The starting design was a nanobody set against a rhodanese domain-containing protein from Enterococcus, on a mostly helical patch of its surface.

Target sequence: MRSMNVQDFQAIVGQKEVVILDIRDKGAFEEFHLPNAISMPTTSLPNRLHELDKETTYYVLSHSGRRSDIIAQFLNNEGFNAYHIIGGMKAFRQLAA

Starting nanobody: QVQLVESGGGLVQAGGSLRLSCAASGSILDIGYAGWYRQAPGKQREVVATSWSGTDIGYADSVKGRFTISRDNDKNTVDLQMNNLKPEDTADYYCRALIRRAGRSSGTYWGQGTQVTVSS

Predicted starting complex, target first:
Amino acid sequence: MRSMNVQDFQAIVGQKEVVILDIRDKGAFEEFHLPNAISMPTTSLPNRLHELDKETTYYVLSHSGRRSDIIAQFLNNEGFNAYHIIGGMKAFRQLAA
Amino acid sequence: QVQLVESGGGLVQAGGSLRLSCAASGSILDIGYAGWYRQAPGKQREVVATSWSGTDIGYADSVKGRFTISRDNDKNTVDLQMNNLKPEDTADYYCRALIRRAGRSSGTYWGQGTQVTVSS
């Protein structure tokens, strides 16, 4: 299983090769999102796989981390390179505070 | 060795209901992602309902309020209840699922499809 804890994620966030797939709803994304994040809500993601690149590594970010595991697993089974961020945006923001 | 088999399609009058069922056969641990898709003649296949978890369920705007996706983990089935059907719902319907298996790699699978025709 491909996963990353928020401490390791914090060390790399902001680098241009770090592309975040933000699976929260669009409203949450528009209110606040991390650098290099793409808004890809879970309800639209299965129709939007053609927008993703199979050579890019994606870091799947949800609110609490519960949904990102299954989404990263789905993407990896479709031939993409994906990690899920354990604890999600909530854990990341708590660490950064 | 894993198969997804759809059933429940057919001909129905506008305003009617159908229940589609997708059964996973073979030796499986569980169903992860599950979704129902449709493809109308001359159009691209589109997702109409998704279930990433019991509480993470989504619907296309065109079916919201009329279609309901549900799971039965004991039977390894994923159903789509379709109410208030309209002629524009006419399509081939496909299920897609991420299947997890003990001692084997997981995979995503498509069903063979079931035809739904809604007459006016």

Positions are numbered sequentially along each chain, not by an antibody scheme. The binder's W52, in CDR2, lay against target L45, P46, I70, I71 and F74 and hydrogen-bonded to the backbone of T42. Binder Y33 rested on target P46 and F74, and framework V47 met target N47. Salt bridges joined binder D56 to target R67 and binder R96 to target E78, while CDR3's L98, S106 and T108 ran along the target helix from Q73 to E78.

All structures and outcomes here came from computational prediction, and none was tested experimentally.

## Positions 32 and 100

The first mutant, G to Y at position 32 with R to Y at position 100, had lower predicted affinity than the start. Both original residues had only grazed target I70, with R100 also near Q73. The tyrosines left no reliable pose, so contacts could not explain the loss.

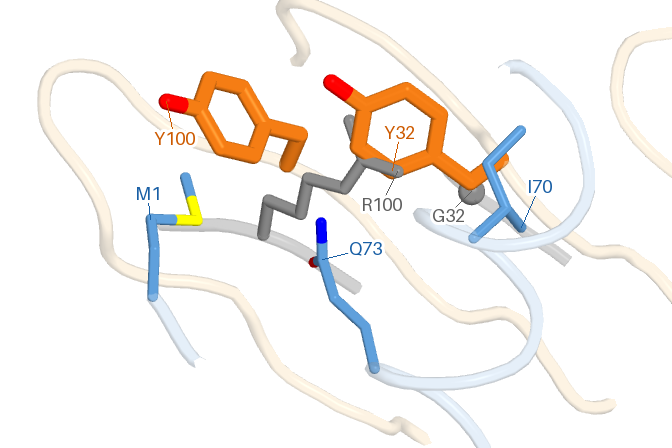
The G32Y and R100Y replacements near target M1, I70 and Q73, with old side chains gray, new ones orange and target residues blue. Here and below, any dashes link polar atoms that lie close in one sampled model; the description keeps to bonds found in a majority of the models.

## Position 59

Introduced into CDR2, Y to Q at position 59 improved predicted affinity. Neither residue held a steady contact with the target. Binder V47 gained packing against target P46, so the benefit may have been indirect. This mutant became the current lead.

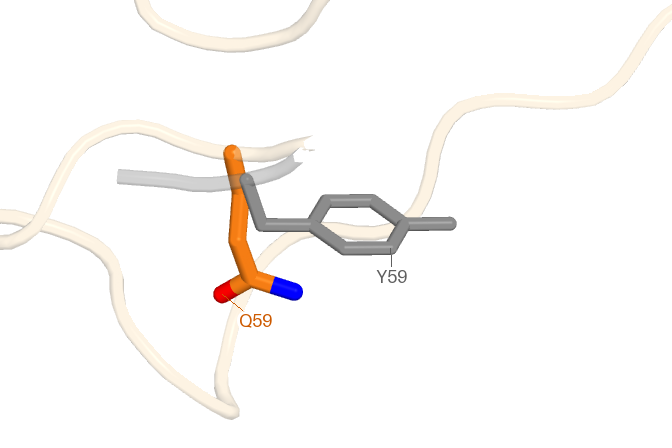
The Y59Q replacement, with no target residue close enough to draw.

## Positions 33 and 98

With Y to R at position 33 and L to Q at position 98, predicted binding fell sharply. Y33 had covered target P46 and F74, and L98 had lain along target I70, Q73 and N77. No dependable pose remained, perhaps because more polar side chains suited this partly greasy surface poorly.

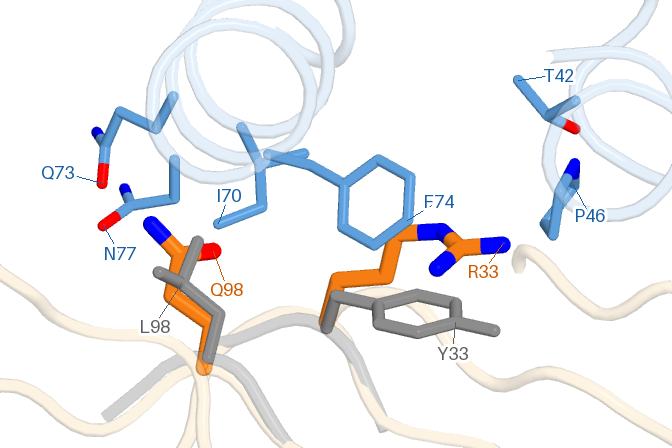
L98Q and Y33R laid onto the earlier pose, beside target P46, I70, Q73, F74 and N77.

## Positions 100 and 107

Predicted affinity for R to Y at position 100 with G to N at position 107 was below the current lead's. Y100 turned a glancing contact into a hydrogen bond with target Q73, and N107, like the glycine, only brushed target N77. Binder L98 lost its packing on target I70, which may have outweighed the new bond.

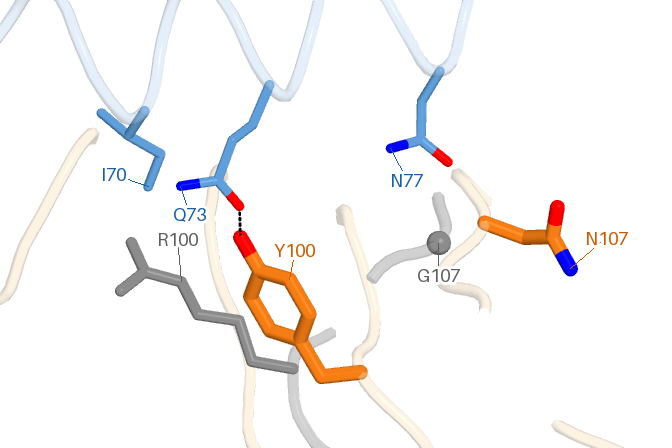
R100Y and G107N beside target I70, Q73 and N77.

## Positions 32 and 52

Together, G to F at position 32 and W to V at position 52 gave much weaker predicted binding. The model could not place this mutant with confidence. Valine is too small to span the hydrophobic patch that W52 covered and has no side-chain hydrogen-bond donor, making it the likelier cause, though F32 may have contributed.

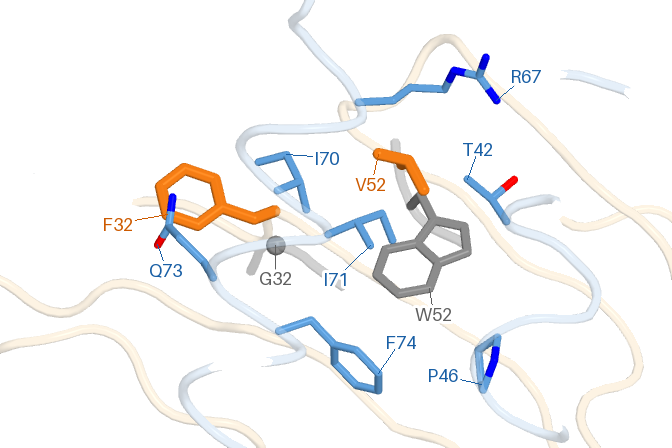
W52V and G32F with target T42, P46, I70, I71 and F74.

## Positions 32 and 96

For G to H at position 32 plus R to Y at position 96, predicted binding went steeply down. R96 had leaned on target F74 while pairing with E78, a salt bridge that tyrosine cannot form. No trustworthy pose emerged, and the two effects could not be separated.

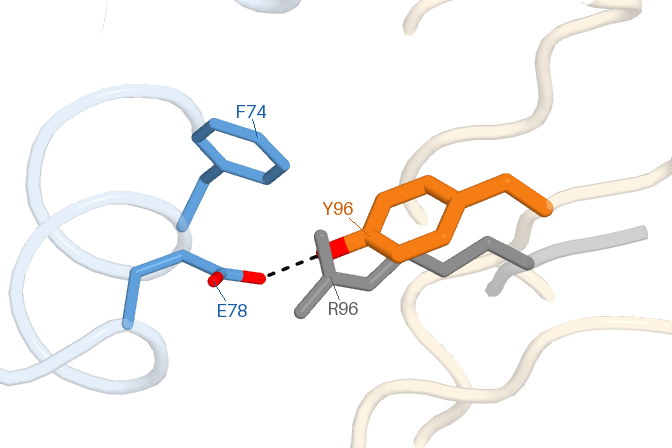
R96Y near target F74 and E78.

## Positions 33 and 96

Affinity for Y to R at position 33 with R to S at position 96 was predicted to be far lower. Both original side chains had touched target F74, and R96 had also supplied the charge facing E78. Losing both plausibly explained why no convincing pose remained.

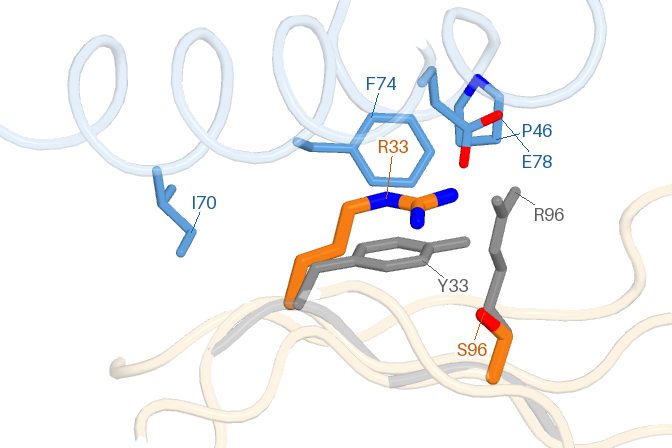
Y33R and R96S laid onto the earlier pose, near target P46, I70, F74 and E78.

## Positions 33 and 98 again

Introducing Y to I at position 33 and L to W at position 98 badly compromised predicted affinity and left the pose uncertain. Both new side chains were hydrophobic, so greasiness alone seemed insufficient. Isoleucine may have fit poorly over target P46 and F74, or tryptophan may have crowded the helix at Q73 and N77.

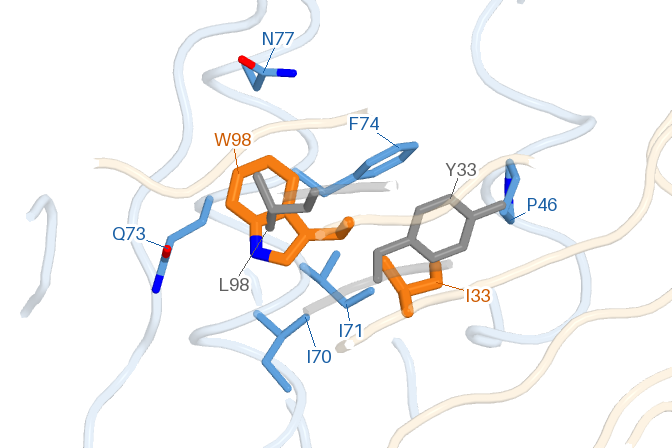
L98W and Y33I beside target P46, I70, Q73, F74 and N77.

## Position 96

R to A at position 96, on its own, sent predicted binding far down. Alanine offered neither a charge for target E78 nor the length to reach F74, and the mutant had no reliable pose. This isolated the arginine's importance, without showing which role mattered more.

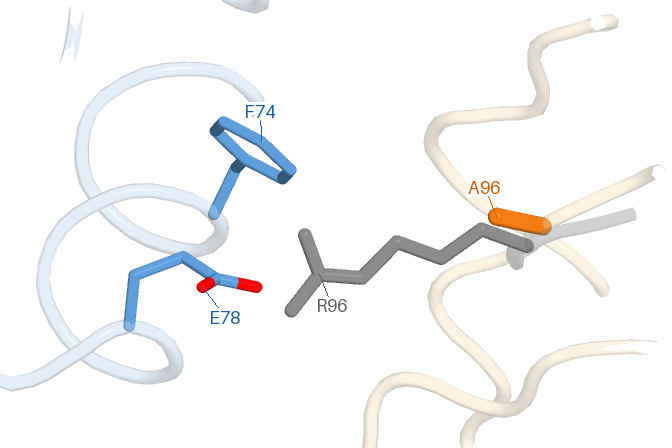
R96A near target F74 and E78.

## Positions 33 and 100

Predicted affinity for Y to N at position 33 with R to G at position 100 was much reduced, and no pose was dependable. R100 had only skimmed target I70 and Q73, so suspicion fell mainly on the loss of Y33's ring from target P46 and F74.

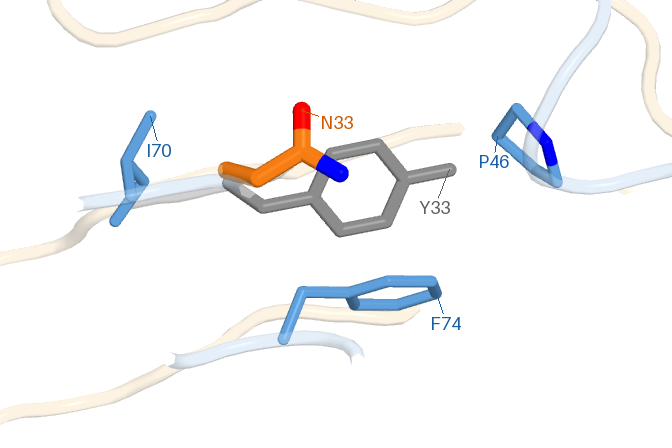
Y33N laid onto the earlier pose, near target P46, I70 and F74.

## Position 108

Placed in CDR3, T to R at position 108 greatly weakened predicted binding. Threonine had sat against target F74, whereas arginine yielded no credible pose. Although target E78 was nearby, a long, charged side chain may have fit badly beside the aromatic ring and the binder's own R96.

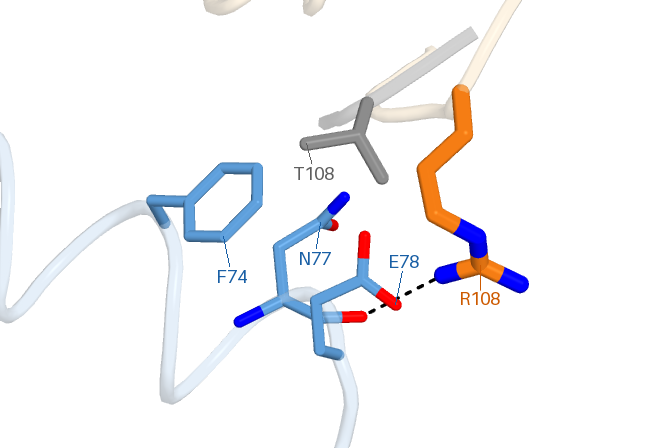
T108R with target F74, N77 and E78.

## Positions 56 and 108

With D to E at position 56 and T to S at position 108, predicted binding dropped a long way, and the pose became uncertain. Both replacements were conservative. Still, the longer acid might have shifted the salt bridge to target R67, and serine lacked a methyl group that may have touched target F74.

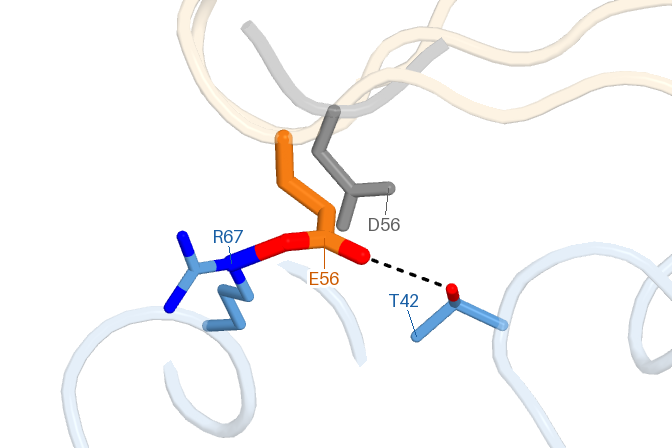
D56E near target T42 and R67.

## Position 33

Predicted affinity for Y to V at position 33 alone was far below the current lead's, with no secure pose. Valine is hydrophobic but short, and probably could not cover target P46 and F74 as the ring had. Removing that ring may also have hurt the earlier mutants at this position.

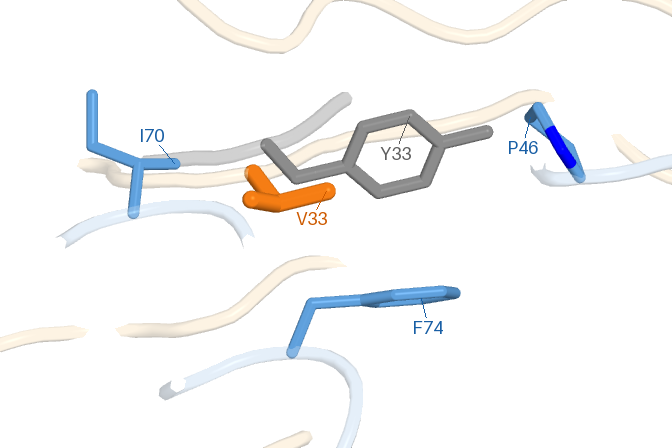
Y33V beside target P46, I70 and F74.

## Positions 107 and 108

Introduced together, G to R at position 107 and T to L at position 108 raised predicted affinity. R107 stayed at the fringe of target N77. L108 extended threonine's packing on target F74 to N77 and E78, and hydrogen-bonded to N77 through its backbone. Elsewhere, binder D56 gained a hydrogen bond to target T42, binder S106 switched to a backbone bond with N77, and binder L98 lost target I70.

A larger nonpolar side chain seemed to suit position 108, though leucine was never tested alone. Both replacements entered the current lead.

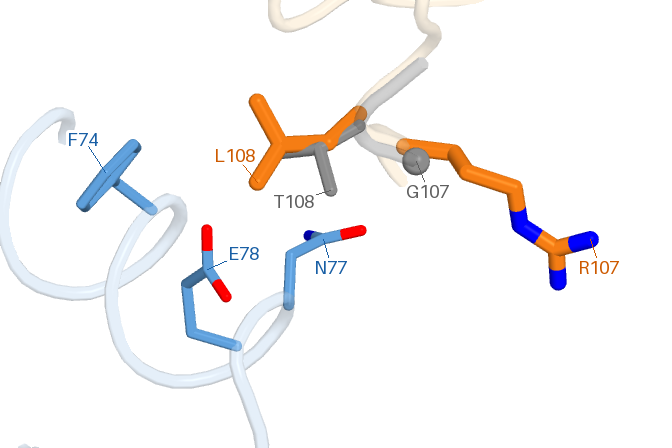
T108L and G107R with target F74, N77 and E78.

## Position 56

For D to E at position 56 alone, predicted binding went down. Aspartate had hydrogen-bonded to target T42 and formed a salt bridge with R67. Glutamate made no steady contact, and the nanobody took a different pose, suggesting that side-chain length mattered as well as charge.

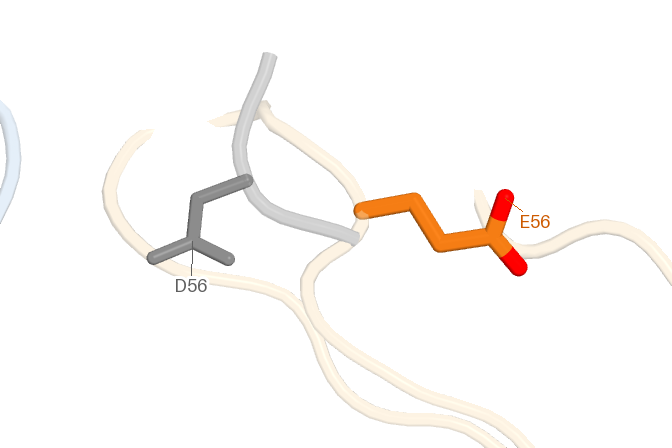
D56E with the old binder laid onto the new pose and no target residue close enough to draw.

## Positions 32 and 54

Predicted affinity for G to L at position 32 with G to D at position 54 was greatly improved. L32 packed against target I70, which glycine had barely reached, while position 54 made no steady contact before or after. Binder D56 added packing on target T42 and binder L98 on target F74, although binder Y33 lost target P46.

The hydrophobic pairing of leucine with isoleucine was the most visible explanation, but D54 could have helped indirectly. Both were carried into the current lead.

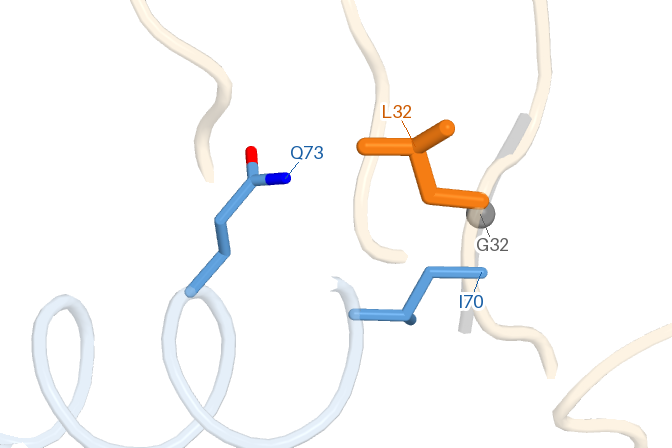
G32L beside target I70 and Q73.

## Position 30

Introduced into CDR1, D to R at position 30 left predicted affinity about the same. Neither side chain steadily touched the target, which probably explained why reversing the charge mattered so little. The current lead kept D30.

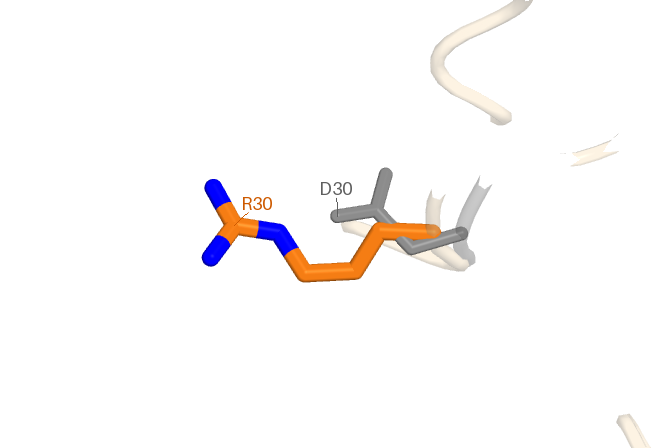
D30R, with no target residue close enough to draw.

## Positions 33 and 56

With Y to F at position 33 and D to E at position 56, predicted binding declined. F33 kept target F74 and also reached P46. E56 retained the bonds to target T42 and R67, but its packing moved to T43. Although binder L98 gained target N77, binder L32 lost target I70, binder W52 lost target L45, and binder V47 lost its backbone bond to target N47. The longer acid may have nudged the interface out of place, though the missing hydroxyl could also have mattered.

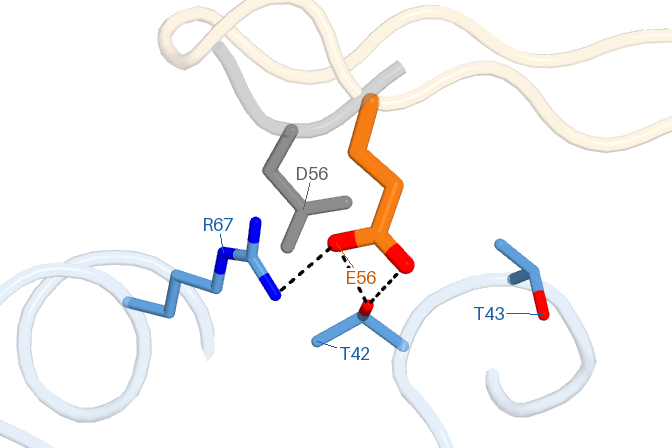
D56E with target T42, T43 and R67.

## What this target wants

The best design carried L32, D54, Q59, R107 and L108. It had a confidently modelled interface and was predicted to bind far better than the start.

Final nanobody: QVQLVESGGGLVQAGGSLRLSCAASGSILDILYAGWYRQAPGKQREVVATSWSDTDIGQADSVKGRFTISRDNDKNTVDLQMNNLKPEDTADYYCRALIRRAGRSSRLYWGQGTQVTVSS

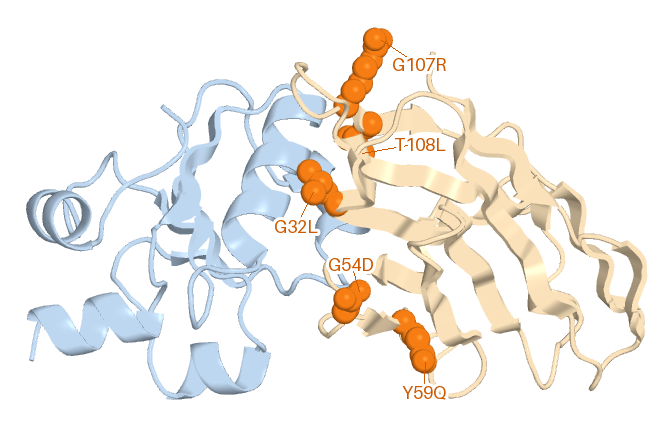
The final complex, with the target pale blue, the binder pale orange and side chains that differ from the start as orange spheres.

The predictions favored a hydrophobic center flanked by salt bridges. On the binder, that meant the broad ring of W52 across the target's patch from L45 to F74, tyrosine at 33 against target F74, and leucine at 98 along the same helix. Leucines at 32 and 108, facing target I70 and F74 respectively, extended this packing, though each arrived with a second replacement. At the edges, the predictions favored arginine at 96 for target E78 and the short acid D56 for target T42 and R67.

They disfavored nonaromatic residues at 33, alanine at 96, arginine at 108 and glutamate at 56. Rings at 32, tyrosine at 100 and replacements at 52 or 98 also fared poorly, but were only tried in pairs. Away from the contacts, position 30 tolerated a charge reversal and glutamine at 59 improved predicted binding.